Fitting a nanobody to the charged loops of an FkbM domain protein

Burying a charged side chain is expensive. It has to shed water, and a binder must repay that cost with an opposite charge or well-placed hydrogen bonds. Our site, on a methyltransferase FkbM domain-containing protein from Bdelloidea, poses this problem repeatedly. It consists mostly of loops, where acidic and basic groups lie among hydrophobic side chains and exposed backbone.

The target sequence is: MPQDYTLICLNSGSDQNTSWFTEVQHIFVKTITLNELVPILHARGVRGAIIKMDIEGSESFALESGSQIFDLFDIPVVQMEWLKVRSFPDRVKFLIDFFTKRNYVPKTFQCQPLDIKNIQVWPNDLCWTEGNISCC

The starting binder is a nanobody of 120 residues: EVQLVESGGGLVQPGGSLRLSCTTSTSILEFRFMGWYRQAPGKQRELVASITRFGLARYADSMKGRFTISRDNARNTVFLEMNNLTTEDTAVYYCNAETLISIRSSENYWGQGTQVTVSS

Modelled complex:
């Protein structure tokens, strides 16, 4: 069952560049939105994915352009760098709203739940887990 | 507690069709995957078909084109439509539902099984 999940990694190419690269099953795809992955994932027979986001605070923008992937594929876990995002209240609000409406809960990488009422003390890296999943 | 109840099995002639149903005691949206396995006498249980909660199906190679898995979320039911049946399809068919505990660990729930017998 874990073998049914593909790893999708979103990484920034440079510190001053909002462009990013996506790795799907060890193949790099340049400068795409998450929604643009939909036909690629379908062509590869993918039914679900784990997403890792480390795009230097641009995580909210990737998800704005990527909400369809969450409607079409099973995404049990999203791993996310929080360090840069926390400096932007509008991006924080978007991410909290995006995930909580989809029944994701935030956790540390040590599988401890994070208090959504106290986001200021959240760690630099965290994961969003959907449904009954207890651990990242 | 999660309960899965299969129905629709029975005796059918070669070339015939059957539709199996599996109804759950909880919402089927709580499961990452639901599916059908079968076990013929003297053989190991094998995957027949599985479907994600978003409707993306996967089939064992030998069943492709003859069997169709589908789901009805409002009725908490998963179906297996079996066409052009042969005696090699004779088995106990089990409904399966799977949740994740973590990205590396899952929990599986099974029904009691329903007998399908293909015989002239």
């Amino acid at each position: 069952m874990p073998q049914d999940y593909t790893l999708i990694c979103l990484n920034s190419g440079s510190d001053q560049n909002t462009s990013w690269f996506t790795e799907v099953q060890h193949i790099f795809v340049k400068t795409i939105t998450l929604n643009e992955l939909v036909p690629i994932l379908h062509a590869r027979g993918v039914r679900g994915a784990i997403i890792k986001m480390d795009i230097e605070g641009s995580e909210s923008f990737a998800l704005e352009s990527g909400s369809q992937i969450f409607d079409l594929f099973d995404i049990p876990v999203v791993q996310m760098e929080w360090l840069k995002v926390r400096s932007f209240p509008d991006r924080v609000k978007f991410l909290i709203d995006f995930f909580t409406k989809r029944n994701y809960v935030p956790k540390t990488f040590q599988c401890q739940p994070l208090d959504i009422k106290n986001i200021q003390v959240w760690p630099n890296d965290l994961c969003w887990t959907e449904g009954n999943i207890s651990c990242c | 507690e999660v309960q899965l109840v299969e129905s629709g099995g029975g005796l059918v002639q070669p070339g015939g069709s059957l539709r199996l149903s599996c109804t759950t005691s909880t919402s089927i949206l709580e499961f990452r995957f639901m599916g059908w396995y079968r076990q013929a006498p003297g053989k190991q249980r094998e995957l027949v078909a599985s479907i994600t909660r978003f409707g993306l199906a996967r089939y064992a190679d030998s069943m492709k084109g003859r069997f169709t898995i589908s789901r009805d979320n409002a009725r908490n039911t998963v179906f297996l439509e079996m066409n052009n049946l042969t005696t090699e399809d004779t088995a106990v068919y089990y409904c399966n539902a799977e949740t994740l505990i973590s990205i590396r660990s899952s929990e599986n729930y099974w029904g009691q099984g329903t007998q399908v017998t293909v015989s002239s």

All structures and binding effects here come from computation, not experiment. Numbering runs sequentially along each chain rather than following an antibody scheme. Each trial alters the working design, meaning the best one so far, and is compared with it.

Trial 1 adds Glu98→Arg to the binder's CDR3, which should make binding tighter according to the prediction. Both side chains rest against the target's Met1, but arginine also forms a salt bridge with its Asp4. Replacing a negative charge with a positive one near that aspartate probably explains the gain. Arg98 joins the working design.

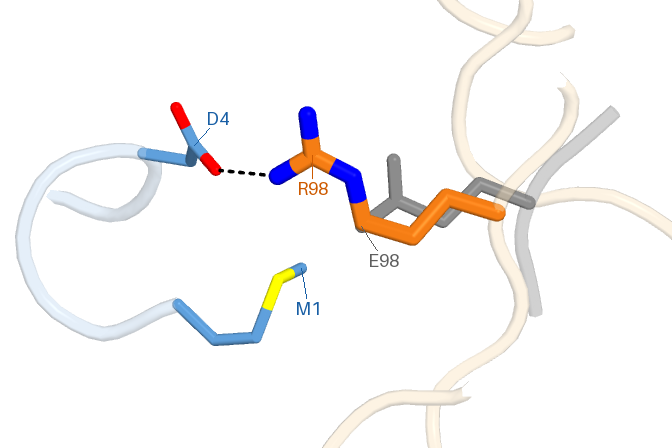
Glu98→Arg near the target's Met1 and Asp4, with the old side chain gray, the new one orange and target residues blue. Each close-up shows one of several predicted models, with close polar atoms joined by dashes; the discussion ignores those that don't recur across predictions.

Trial 2 makes Phe33→Ser/Ser106→Gly, and predicted affinity falls sharply, with no reliable placement of the binder. Phe33, in CDR1, had covered the target's Asp4, Tyr5 and Arg47, while Ser106, in CDR3, only grazed Met1. Losing the aromatic ring is the likelier cause, though the two changes are not tested apart.

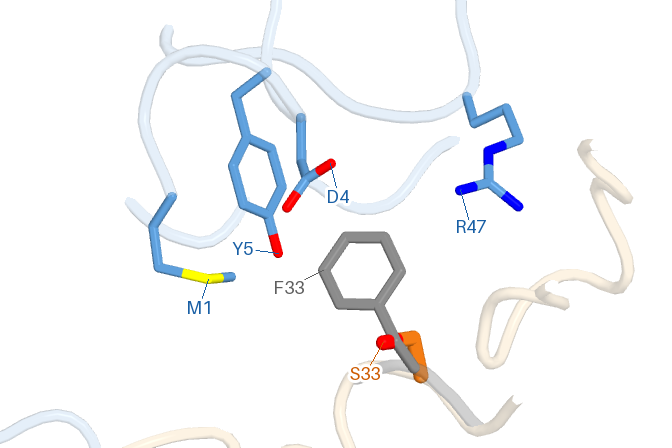
Phe33→Ser, overlaid on the earlier pose, with the target's Asp4, Tyr5 and Arg47.

In trial 3, the Leu56→Met/Leu100→Val variant is predicted to bind less favorably than the working design. In CDR2, methionine keeps leucine's contacts with the target's Arg47 and Phe73. In CDR3, valine still meets the target's Tyr5 and Ile133 but exchanges Pro76 for Met1, and the binder's Phe54 slips off the target's Asp71. The shorter valine may fill its space less well. Both leucines stay.

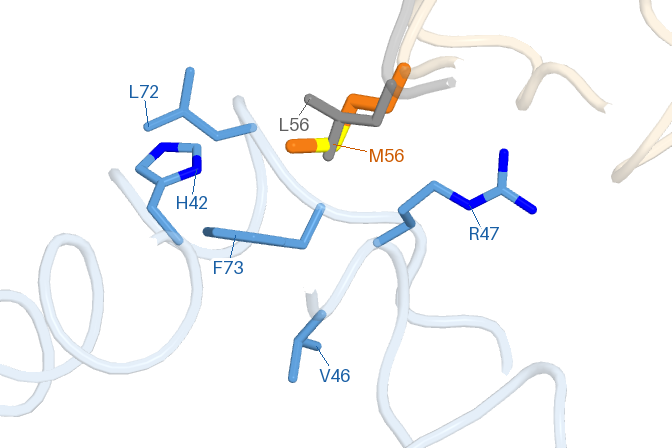
Leu56→Met among the target's His42, Arg47, Leu72 and Phe73.

With Phe54→Pro in trial 4, modelled binding appears diminished. This CDR2 phenylalanine lies along the target's Asp71, Leu72, Phe73 and Asp74, whereas proline reaches only the first two. A few contacts form elsewhere, but the binder's Arg53 loses its salt bridge to the target's Asp74, and two backbone hydrogen bonds to the target's Arg47 disappear. Proline's small, rigid ring probably both covers less surface and unsettles the loop, so Phe54 remains.

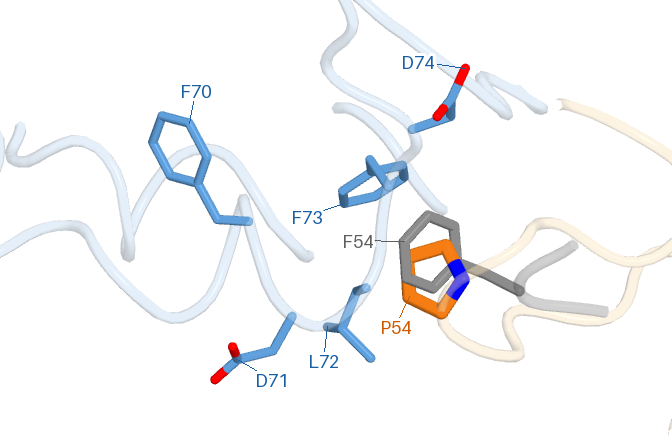
Phe54→Pro beside target residues Phe70 through Asp74.

Against the same baseline, trial 5's Ile103→Trp/Ser106→Ile lowers predicted affinity. Tryptophan retains this CDR3 position's packing with the target's Ile50, Val77 and Cys136, adding Met1 and a hydrogen bond to the Cys136 backbone. The new Ile106 reaches the target's Pro2. These extra contacts do not explain the decline, and the pair is dropped.

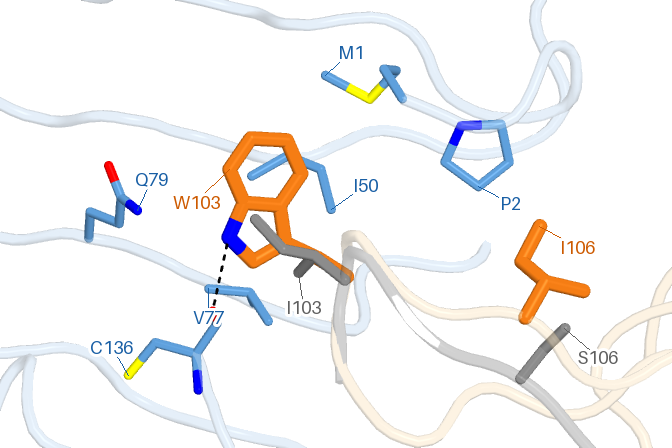
Ile103→Trp/Ser106→Ile with the target's Met1, Pro2, Ile50, Val77 and Cys136.

Trial 6 adds Arg53→Thr/Phe54→Trp, which is expected to make binding much weaker and yields no trustworthy pose. Arg53, in CDR2, had formed salt bridges with the target's Asp74 and Glu130, something a short, neutral threonine cannot do. Tryptophan may also be too bulky for the target loop that Phe54 follows. Either could be responsible.

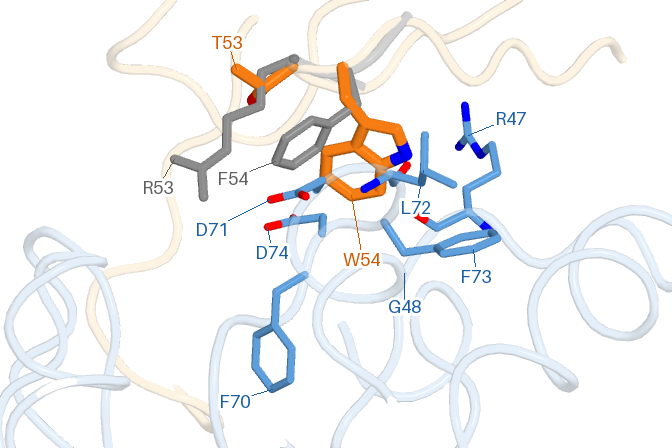
Arg53→Thr/Phe54→Trp, overlaid on the earlier pose, near the target's Arg47 and Phe70 through Asp74.

Trial 7 makes Arg32→Trp/Ser102→Thr, and computed affinity drops steeply, leaving the binder's position uncertain. Arg32, in CDR1, had paired with the same two target acids, Asp74 and Glu130, while packing against Pro76 and hydrogen bonding to the Glu130 backbone. Ser102, in CDR3, had only touched the target's Cys135. The lost charge is the natural suspect, although threonine could contribute.

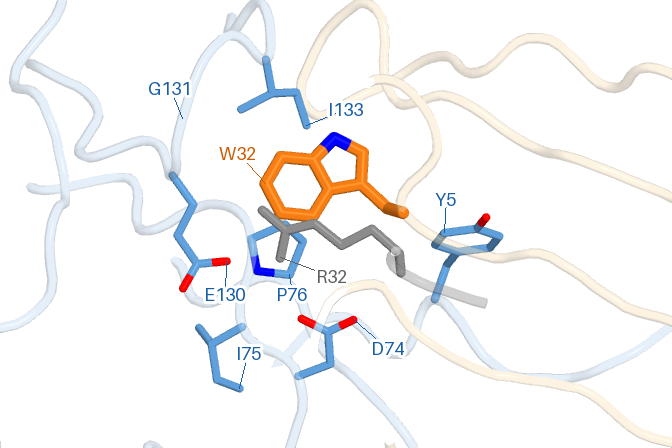
Arg32→Trp with the target's Asp74, Pro76, Glu130 and Ile133.

In trial 8, the Thr52→Asn/Phe54→His variant is predicted to bind more favorably than the working design. Thr52, in CDR2, simply packed against the target's Arg47, but asparagine hydrogen bonds to the backbone of both Arg47 and Leu72. Histidine keeps a flat ring against the target's Asp71, Leu72 and Phe73, gives up Asp74, and hydrogen bonds to the backbone of Phe70, Asp71 and Phe73.

The binder's Ser50 and Leu56 each lose a backbone hydrogen bond to the target's Arg47, but the trade seems worthwhile, perhaps because exposed loop backbone suits compact polar side chains. The two changes share the credit and enter the working design.

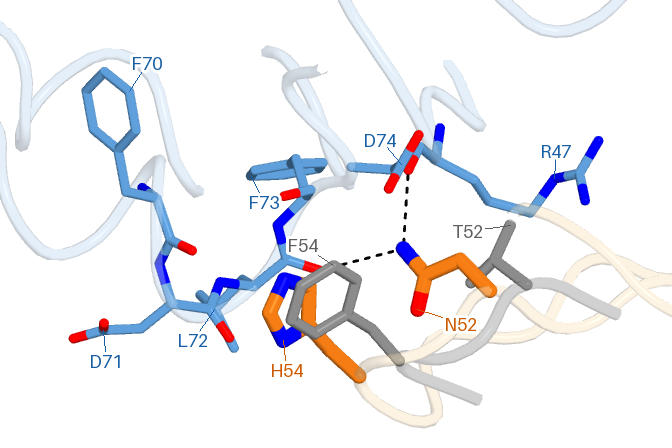
Thr52→Asn/Phe54→His with the target's Arg47 and Phe70 through Asp74.

With Arg32→Lys/Arg53→Leu in trial 9, predicted binding appears greatly diminished, and no dependable complex emerges. Both arginines had engaged the target's Asp74 and Glu130. Leucine removes one charge, and lysine keeps the other but lacks arginine's broad fan of hydrogen bond donors. The acidic pair seems underserved, though we cannot tell whether lysine alone would be tolerated.

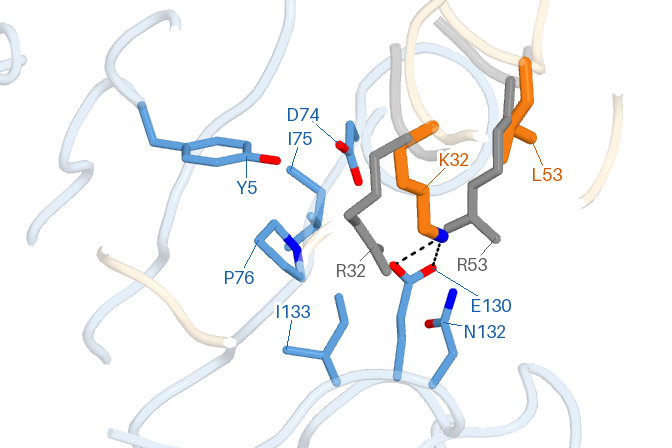
Arg32→Lys/Arg53→Leu around the target's Asp74, Pro76 and Glu130.

Relative to the working design, trial 10's Phe33→Arg/Asn52→Ser lowers predicted affinity severely, with the pose left unresolved. The ring that covered the target's Asp4, Tyr5 and Arg47 becomes a positive side chain, which might attract Asp4 but repel Arg47. Serine may be too short to preserve asparagine's two bonds to the target backbone. Neither change is kept.

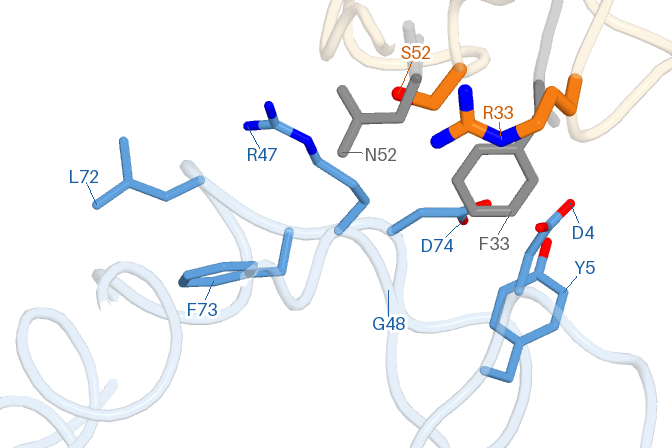
Phe33→Arg/Asn52→Ser with the target's Asp4, Tyr5, Arg47 and Leu72.

Trial 11 adds Arg98→Ile/Leu100→Val, which should weaken binding in the model. Arg98 had packed against the target's Gln3 and paired with Asp4, while isoleucine merely brushes Asp4 and Arg47. Valine keeps the target's Tyr5 and picks up Ile133 but leaves Pro2 and Pro76. Despite a few gains elsewhere, the binder's Asn52 also loses both its hydrogen bonds. The result fits the apparent value of the Asp4 salt bridge without isolating it, and the working design stands.

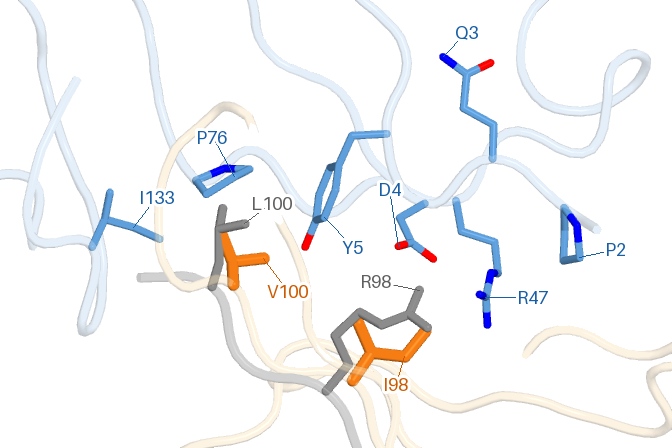
Arg98→Ile/Leu100→Val beside the target's Pro2, Gln3, Asp4, Tyr5 and Pro76.

Trial 12 makes Ser50→Arg/Leu100→Phe, and modelled affinity decreases greatly, with no convincing docked arrangement. Ser50, in CDR2, had hydrogen bonded to the target's Arg47, so the change puts a large positive group beside another. That is a plausible cause. The effect of phenylalanine, replacing a leucine that met the target's Pro2, Tyr5 and Pro76, cannot be separated out.

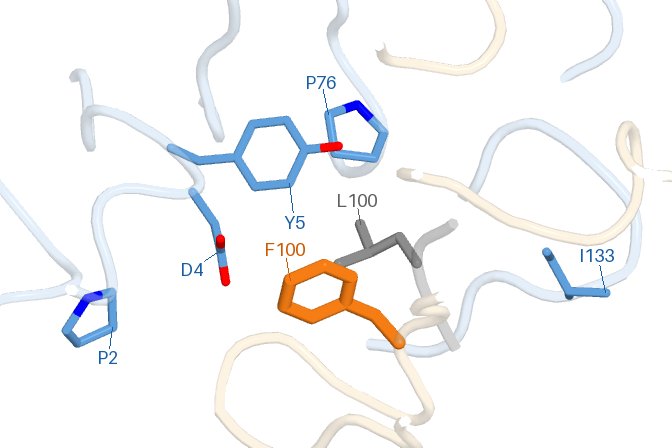
Leu100→Phe among the target's Pro2, Asp4, Tyr5, Pro76 and Ile133.

In trial 13, the Arg32→Asp/Asn52→Gln variant is predicted to bind far less favorably and finds no credible pose. Aspartate puts a negative charge where arginine had bridged the target's Asp74 and Glu130, presumably turning attraction into repulsion. Glutamine keeps asparagine's amide, but its extra carbon could misalign the bonds to the target's Arg47 and Leu72 backbone.

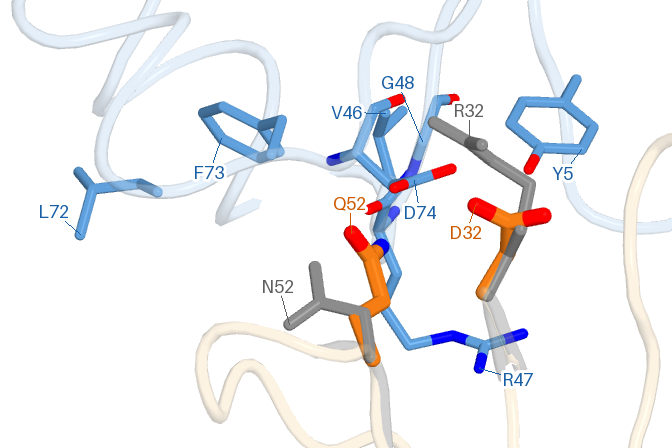
Arg32→Asp/Asn52→Gln, overlaid on the earlier pose, with the target's Arg47, Leu72 and Asp74.

With Arg53→Leu/Ile101→Asp in trial 14, computed binding appears much reduced, and the complex cannot be placed with confidence. Leucine again forfeits the salt bridges to the target's Asp74 and Glu130. Ile101, in CDR3, had bonded to the target's Ser134 through its backbone, which aspartate could in principle still do. That points toward the missing arginine, without clearing the added negative charge.

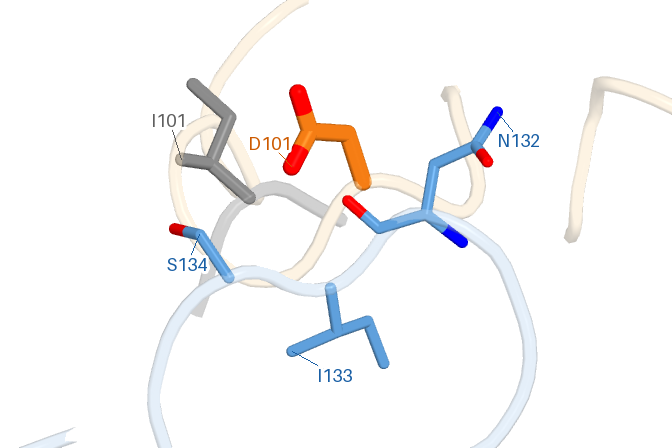
Ile101→Asp, overlaid on the earlier pose, beside the target's Asn132, Ile133 and Ser134.

With the working design as the baseline, trial 15's Ala57→Trp/Leu100→Tyr raises predicted affinity. Ala57, in CDR2, hardly reached the target's Arg47. Tryptophan packs against the target's His42 and hydrogen bonds to it through the binder's backbone, and neighboring Leu56 now touches His42 too. Tyrosine keeps the target's Pro2 and Tyr5, releases Pro76, and both packs against and hydrogen bonds to Asp4.

The binder's His54 loses two of its bonds to the target backbone, but the wider footprint and the new partner for Asp4 apparently outweigh that. Both changes are carried forward, with their separate contributions unknown.

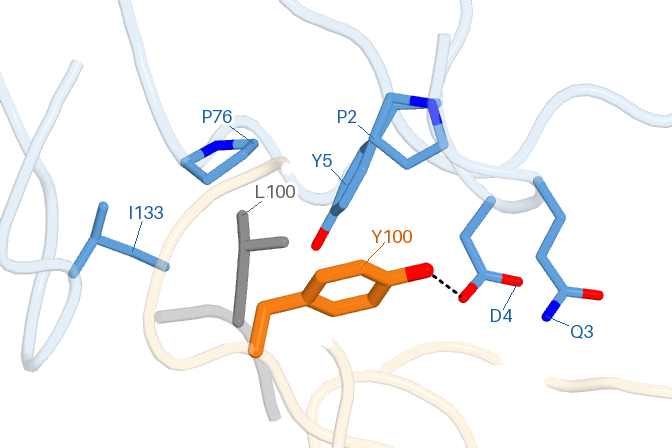
Leu100→Tyr with the target's Pro2, Asp4, Tyr5 and Pro76.

Trial 16 adds Trp57→Thr/Tyr100→Leu, which is predicted to make binding weaker. Threonine holds no lasting contact, and the binder's Leu56 also leaves the target's His42. Leucine recovers the target's Pro76 and gains Ile133 but loses Asp4. The binder's His54 regains its two hydrogen bonds, evidently without making up the difference. This supports keeping the aromatic pair, though it again tests them together.

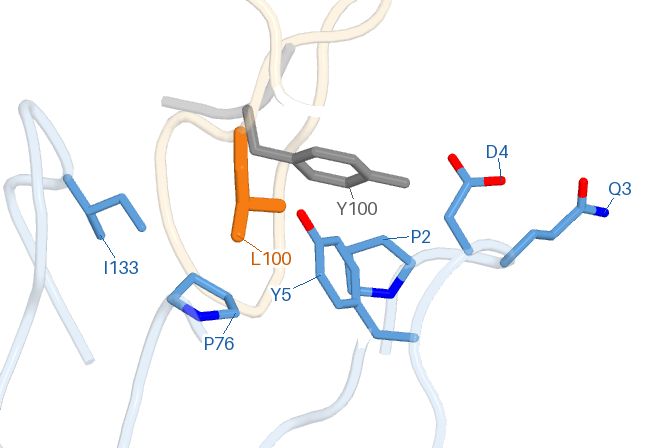
Tyr100→Leu with the target's Pro2, Asp4, Tyr5, Pro76 and Ile133.

The best design overall is therefore the one from trial 15, carrying Thr52→Asn/Phe54→His/Ala57→Trp/Glu98→Arg/Leu100→Tyr. It is predicted to bind far better than the start, and its interface is modelled with confidence.

Its sequence is: EVQLVESGGGLVQPGGSLRLSCTTSTSILEFRFMGWYRQAPGKQRELVASINRHGLWRYADSMKGRFTISRDNARNTVFLEMNNLTTEDTAVYYCNARTYISIRSSENYWGQGTQVTVSS

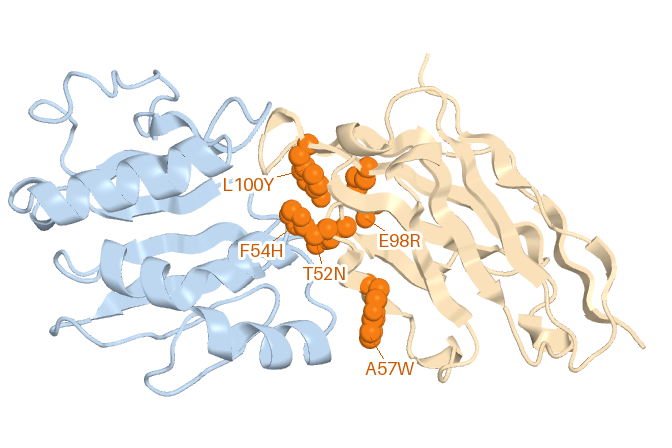
The whole final complex, with the target pale blue, the binder pale orange and side chains that differ from the start as orange spheres.

For this target, the predictions favor a binder that answers its acids. Arg32 and Arg53 serve the target's Asp74 and Glu130, while Arg98 and Tyr100 give its Asp4 a salt bridge and a hydrogen bond. Around the target's Arg47, they favor the ring of Phe33, a small polar Ser50 and the packing of Leu56. Compact polar side chains, Asn52 and His54, suit the exposed target backbone, and Trp57 extends the interface to the target's His42. At the other edge, Ile101 holds the target's Ser134 through backbone bonds, and Ile103 fits against its Ile50, Val77 and Cys136.

The predictions disfavor proline at binder position 54 and, more strongly, every variant that replaces Arg32, Arg53 or Phe33. They also suggest avoiding valine at 100, a new positive charge at 50 and extra bulk at 103 and 106. Apart from the proline, these warnings rest on paired changes, so they are firmer for the combinations than for any single residue.